Mutating a minibinder against a Bradyrhizobium SRPBCC family protein

The surface that the binder covered on this Bradyrhizobium SRPBCC family protein comprised hydrophobic strand residues, the loops around them and a stretch of helix. The binder, an 87-residue miniprotein, met it mainly through its first helix. All structures and changes in binding described here were computational predictions, and none was checked by measurement.

Target sequence: MADQSIVHDTFVIERTYPKVAAKVFAAFSETSRKRRWFAESPDHDVEHYSMDFEVGGQESALYRFKKGTPFASIALAYDGRFLDIVADHRIVTASTMTLGDRRISASLVTAELRPKNSRTLLVLTHQAVFFEGADGPKLREAGWRALLDRLEPVV

Starting binder sequence: MKRAYVKLAFLFMNIGLIGEDHDEEDLKEAEKVAERIEKVSNIPEESLEKVQDKILDARAKGASRKELFRLAIKEMAELLEEVEKNQ

Modelled complex:
């Protein structure tokens, strides 16, 4: 299985945000906010980002790693589709990631918002298959934890 | 594209090491490592995972961006020495 090995994994991340569920949900549903925490990073340029936030709608991004390292010119493409949306409560997205010319993963991500007083508990469940050459579940989880840290100032 | 190169790119992206603020000498060493990665025929996945784990562990323990970048260079250079001996 050396060249064709794949890895399946599921991880769950929990975060509490100091806003009500509707405010946290807006960070997922508004394209300009989602772009700021989900797509933008000091480590890459966003060549394009778009989101049609409705069931059956597409979310897509193309990133290029910045100069100053040997990784310059590597492109990462995200292609997602919304499978379920319940306002202020749940978002389910199926997606693929492509690095250069090779698809590296397919994922199902469920974001659940649970109100608690004036705060919101986000429970993010990420289920994926990682193909040969992928980042793998440990790096993927570290990346998602960093994304959810960047979410906080956007809510 | 080599698997090691891809895994390092993801590692660096995930812990914020790709940006522009690294020392010129550290960047030169990283380029040497990248060139060596391109010249070897195969790097064992288990060995790459060990490097990845060391760097993520150091980050969890509070290592700075400069420390993590230098650690990544050092660990990959050591791994490459072993790989190069076996080809």
């Amino acid at each position: 299985m050396a060249d064709q090995s794949i890895v399946h994994d599921t991880f769950v991340i929990e975060r509490t945000y100091p806003k009500v569920a509707a405010k946290v949900f807006a960070a997922f549903s508004e394209t300009s906010r989602k772009r700021r925490w989900f797509a933008e990073s000091p480590d890459h340029d966003v060549e394009h980002y778009s989101m049609d936030f409705e069931v059956g709608g597409q979310e897509s991004a193309l990133y290029r790693f910045k100069k100053g390292t040997p990784f310059a010119s590597i492109a990462l493409a995200y292609d997602g589709r919304f499978l379920d949306i319940v306002a202020d409560h749940r978002i389910v997205t199926a997606s693929t990631m492509t690095l250069g010319d090779r698809r590296i993963s397919a994922s199902l991500v469920t974001a659940e918002l649970r109100p608690k007083n004036s705060r919101t508990l986000l429970v993010l469940t990420h289920q994926a298959v990682f193909f040969e050459g992928a980042d793998g579940p440990k790096l993927r989880e570290a990346g998602w934890r960093a994304l959810l840290d960047r979410l906080e100032p956007v809510v | 594209m080599k698997r090691a190169y891809v895994k390092l790119a993801f590692l660096f992206m995930n812990i914020g090491l790709i940006g522009e603020d690294h020392d010129e000498e550290d960047l030169k060493e990283a380029e040497k490592v990248a060139e060596r990665i391109e010249k070897v025929s195969n790097i064992p996945e288990e060995s790459l995972e060990k490097v990845q784990d060391k760097i993520l562990d150091a980050r969890a323990k509070g290592a700075s961006r400069k420390e993590l970048f230098r650690l990544a260079i050092k660990e990959m250079a050591e791994l490459l020495e072993e790989v190069e001996k076996n080809q």

Each variant was made from the current lead, initially the starting design, and compared with it. Mutations always refer to the binder.

Asn14Asp altered a first-helix residue that hydrogen-bonded to the backbone of target Leu139 and rested against Gly143. Binding was predicted to stay about the same, and the starting design remained the lead. The variant could not be placed reliably on the target, so the aspartate's contacts were unknown.

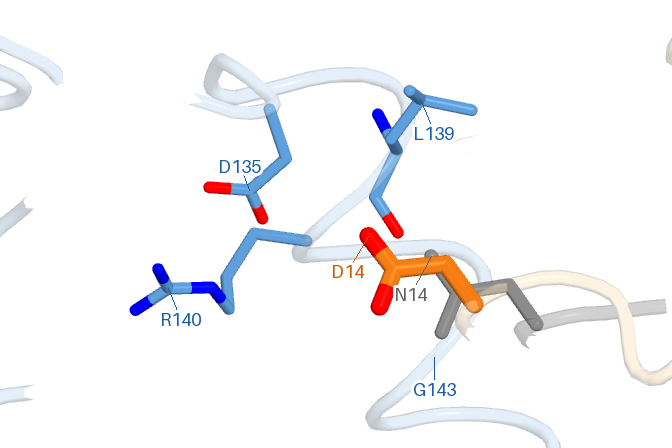
Asn14Asp near target Asp135, Leu139, Arg140 and Gly143, with the old side chain gray, the new one orange and target residues blue. Here and below, any dashes link polar atoms that lie close in one sampled model; the text goes by what most predictions agree on, which may be fewer bonds.

Tyr5Glu replaced a ring in the same helix that lay against target Pro70, Phe71 and Ile74 and hydrogen-bonded to the backbone of Pro70 and Phe71. Predicted binding hardly moved, and the mutation was set aside. Its binding mode was uncertain, so this said little about how the site accommodated a charge.

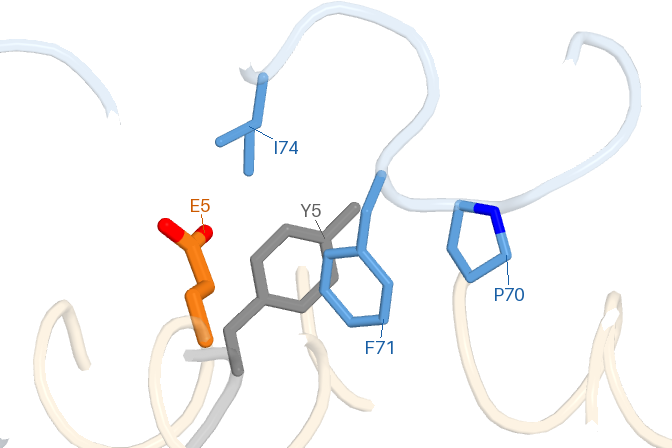
Tyr5Glu beside target Pro70, Phe71 and Ile74.

Val6Trp enlarged the neighboring residue, which touched target Leu99. The variant was predicted to bind about as tightly as the lead and was not kept. Tryptophan found no partner beyond Leu99, while a few contacts elsewhere lapsed, suggesting that the extra bulk was tolerated but unproductive.

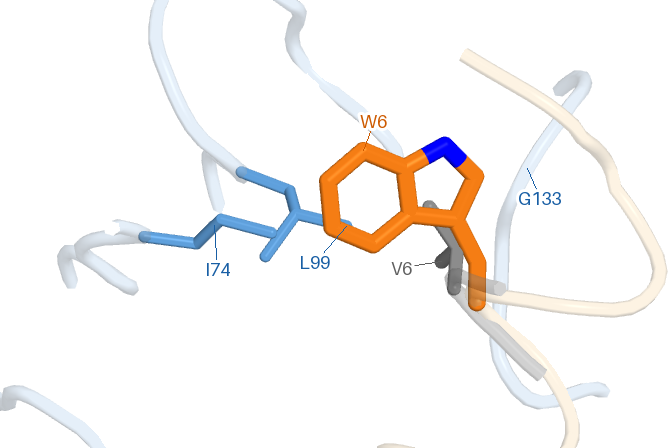
Val6Trp with target Ile74, Leu99 and Gly133.

Lys7Ala removed a first-helix side chain that hydrogen-bonded to the backbone of target Ala134 and Asp135. No appreciable change in binding was predicted, and the lead stood. Alanine's side chain cannot form such bonds, but without a trustworthy model of the complex their importance remained unclear.

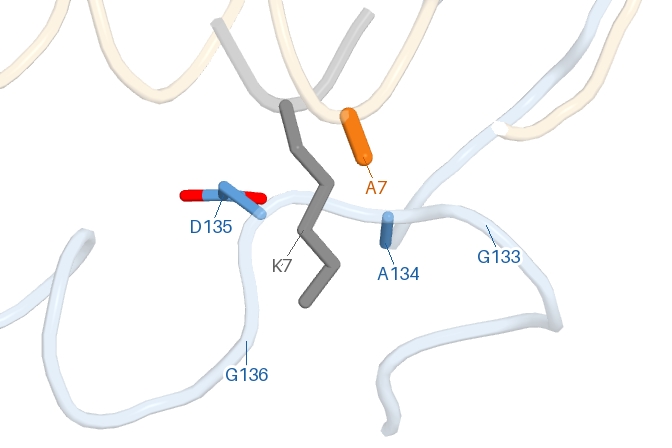
Lys7Ala alongside target Gly133, Ala134, Asp135 and Gly136.

Met13Tyr changed a first-helix residue that sat against Phe65 and Leu76 on the target's strands. It was predicted to boost binding, and the variant became the current lead. Tyrosine kept both partners, reached target Asp43 and His44, and hydrogen-bonded to His44. A ring tipped with a hydroxyl probably suited this boundary between hydrophobic and polar surface, outweighing some contacts lost by binder Tyr5 and Ala9.

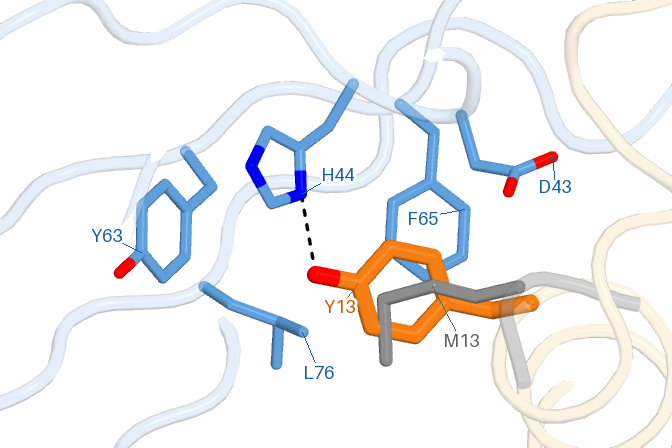
Met13Tyr among target Asp43, His44, Tyr63, Phe65 and Leu76.

Glu31His lay in the second helix, where the glutamate only grazed target Pro70. This variant was predicted to bind far more tightly and took over as the lead, retaining Tyr13. Histidine settled against target Thr69 and Pro70, while binder Leu27 reached Thr69 and Tyr5 regained target Ile74. A flat, largely neutral ring plausibly made a better surface for this loop than a flexible carboxylate side chain.

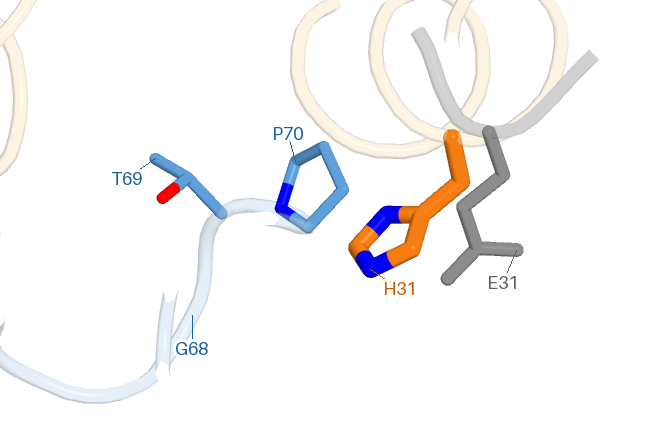
Glu31His next to target Gly68, Thr69 and Pro70.

Phe10Ile shortened a first-helix side chain that spanned target Leu76, Leu99, Ile104, Ala134 and Asp135. The mutation was predicted to diminish binding sharply and was discarded. Isoleucine no longer reached Leu76 or Ala134, and new target contacts from binder Arg3 did not compensate. The site appeared to need the breadth of the ring as well as its hydrophobicity.

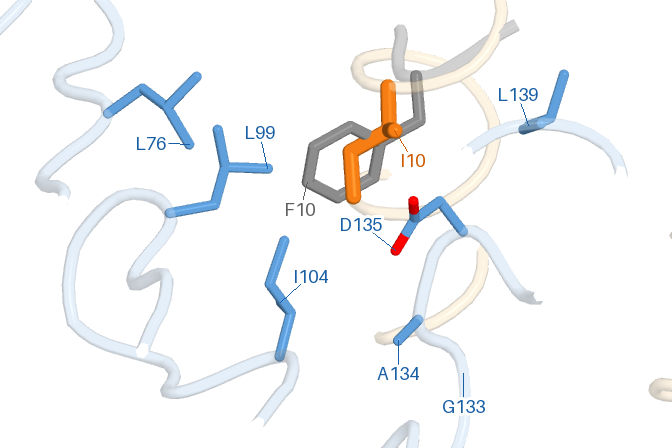
Phe10Ile with target Leu76, Leu99, Ile104, Gly133, Ala134, Asp135 and Leu139.

Met1Val affected the binder's N-terminal residue, which leaned on target Ile74. The variant was predicted to bind much more weakly, so methionine stayed. Valine held no persistent contact with the target, probably because it was too short, although that loss alone hardly explained so large an effect.

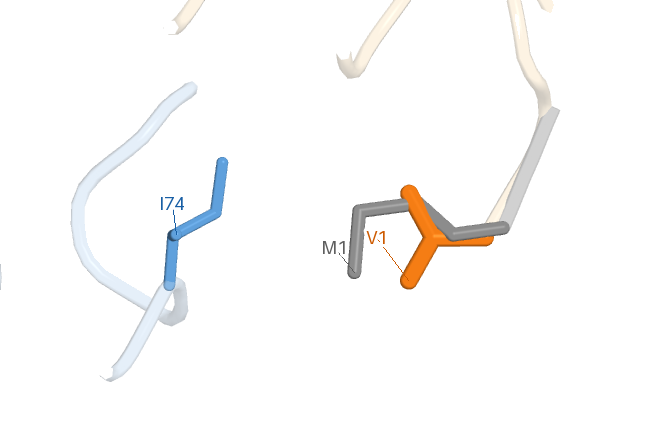
Met1Val near target Ile74.

Ile18Phe fell in the loop after the first helix. The isoleucine touched target Asp43, Phe65, Lys66 and Phe71, and its backbone hydrogen-bonded to Asp43. The change was predicted to diminish binding greatly and was not adopted. Phenylalanine kept the hydrogen bond and exchanged Lys66 for target Thr69, which binder His31 ceased to touch. Despite added hydrogen bonds from binder Asn14 and Leu17, the large ring may have fitted poorly against the target loop.

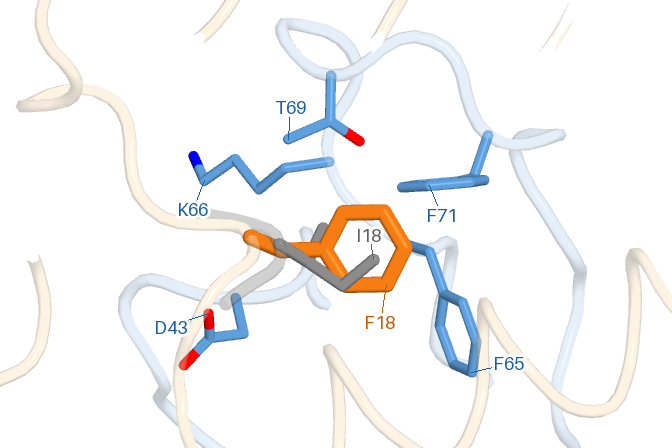
Ile18Phe among target Asp43, Phe65, Lys66, Thr69 and Phe71.

Ile18Leu replaced the same isoleucine, with the same contacts, by its isomer. This variant was predicted to bind more tightly and became the current lead, carrying Tyr13 and His31 forward. Leucine touched the same target residues as phenylalanine had, so the identity of its partners could not explain the difference. Its smaller size and altered branching perhaps seated the binder better: Tyr5 gained a hydrogen bond to target Ser73, and Ala9 and Phe10 reached target Phe65.

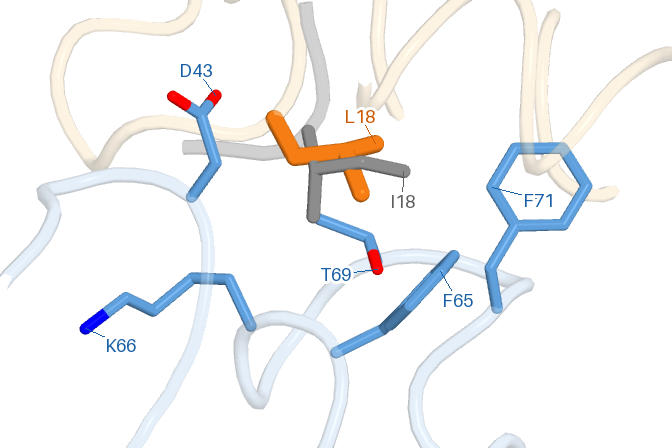
Ile18Leu among target Asp43, Phe65, Lys66, Thr69 and Phe71.

Tyr5Ile returned to the tyrosine, which now covered target Pro70, Phe71 and Ile74 and hydrogen-bonded to Ser73 and the Pro70 backbone. It was predicted to diminish binding, and the lead was retained. Isoleucine kept only Phe71, and binder Asn14 also lost its hydrogen bonds to the target. A shorter, wholly nonpolar side chain seemed unable to do the tyrosine's work on this loop.

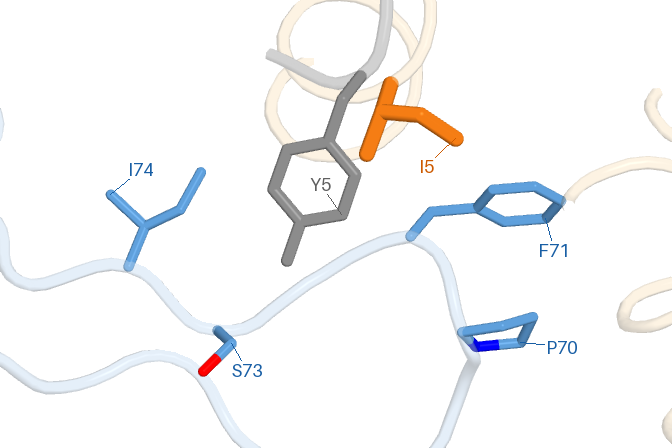
Tyr5Ile beside target Pro70, Phe71, Ser73 and Ile74.

Phe12Met exchanged a first-helix ring resting on target Phe71 for a flexible chain. Binding was predicted to be essentially unchanged, and the mutation was not carried forward. Methionine still touched Phe71, although binder Asn14 lost its hydrogen bonds and His31 left target Thr69. Hydrophobic contact here apparently did not have to be aromatic.

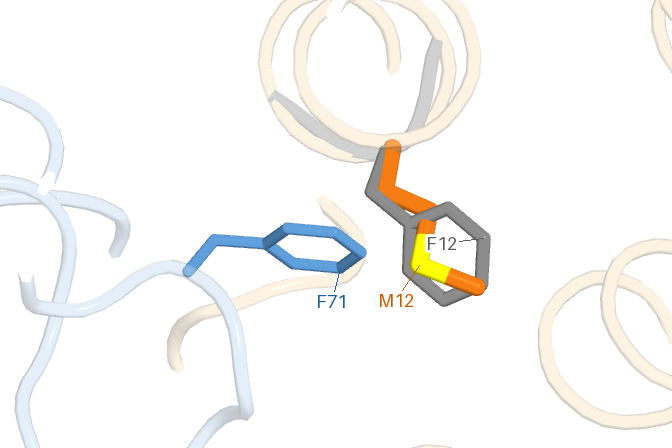
Phe12Met with target Phe71.

Tyr5His put a smaller ring in place of the tyrosine engaging target Pro70, Phe71, Ser73 and Ile74. The variant was predicted to bind more weakly and was dropped. Histidine preserved the Pro70 backbone hydrogen bond and the Phe71 contact, but lost the Ser73 bond and the packing against Pro70 and Ile74. Binder Asn14 again lost its hydrogen bonds. Tyrosine's reach therefore seemed to matter in this lead, although the earlier, uncertainly placed glutamate had shown no penalty in the starting design.

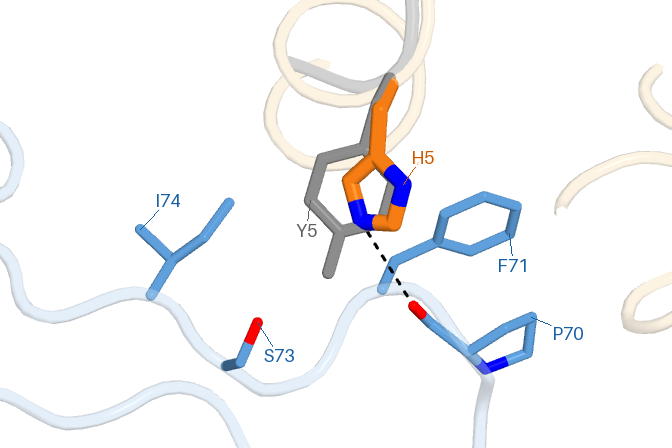
Tyr5His beside target Pro70, Phe71, Ser73 and Ile74.

Asn14Tyr enlarged a residue that by now hydrogen-bonded to target Asp135 and the Leu139 backbone, while also touching Leu139. Predicted binding remained level, and asparagine stayed. Tyrosine kept a bond to Asp135 and lay against Asp135, Leu139 and Gly143, but gave up the backbone bond. Together with the neutral aspartate result, this suggested a permissive position.

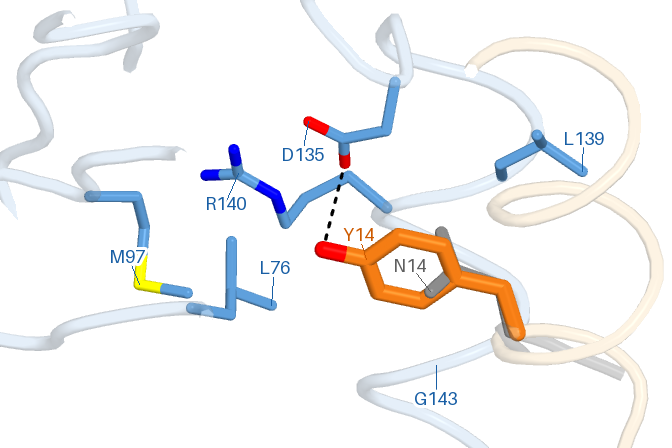
Asn14Tyr with target Leu76, Met97, Asp135, Leu139, Arg140 and Gly143.

Ala9Tyr introduced a ring where a first-helix methyl group met target Phe65 and Phe71. It was predicted to diminish binding severely and was rejected. Tyrosine additionally reached target Ile74, Leu76 and Leu99, but binder Tyr5 lost target Ser73 and Ile74, and Phe10 lost target Phe65. The ring probably crowded a closely fitted part of the interface and displaced its neighbors.

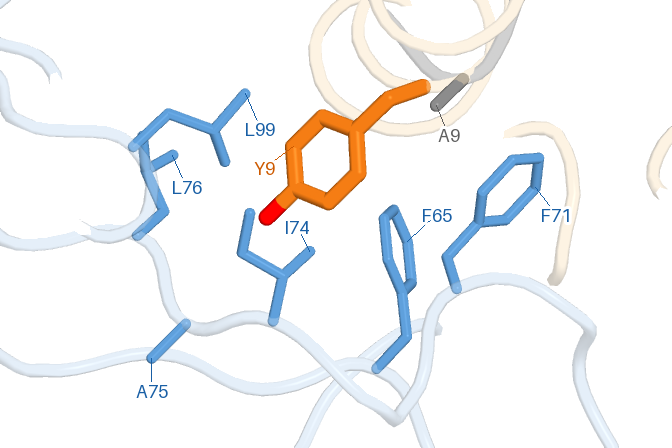
Ala9Tyr among target Phe65, Phe71, Ile74, Ala75, Leu76 and Leu99.

The best design overall was Met13Tyr + Ile18Leu + Glu31His. It was predicted to bind far more tightly than the starting design, and its interface was modelled with confidence.

Final binder sequence: MKRAYVKLAFLFYNIGLLGEDHDEEDLKEAHKVAERIEKVSNIPEESLEKVQDKILDARAKGASRKELFRLAIKEMAELLEEVEKNQ

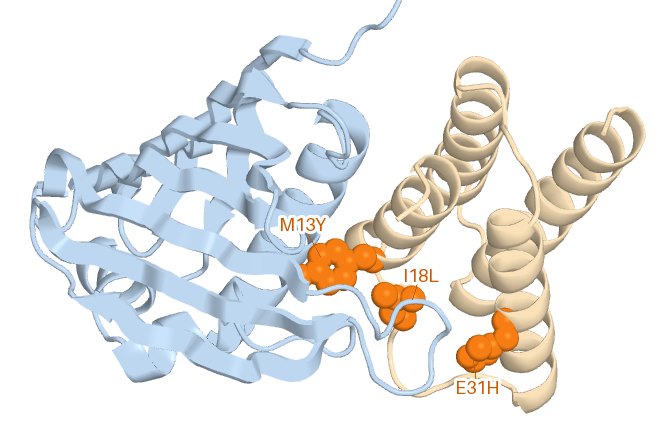
The whole final complex, with the target pale blue, the binder pale orange and the side chains that differ from the start as orange spheres.

Taken together, the predictions favored a binder whose first helix presented a broad aromatic ring at position 10 to target Leu76, Leu99 and Ile104, with a small residue at position 9 against Phe65 and Phe71. Tyrosine suited positions 5 and 13, combining packing with hydrogen bonds to the target's Pro70–Ser73 loop and His44, respectively. Leucine was preferred at binder position 18, beside target Asp43 and Phe65, as were histidine at 31, against Thr69 and Pro70, and methionine at 1, reaching Ile74. Binder positions 6, 12 and 14 tolerated the substitutions tried without predicted gain. The changes to avoid, on these predictions, were shortening the side chain at positions 1 or 10, putting isoleucine or histidine at 5, and introducing large rings at 9 or 18, even when they touched more of the target.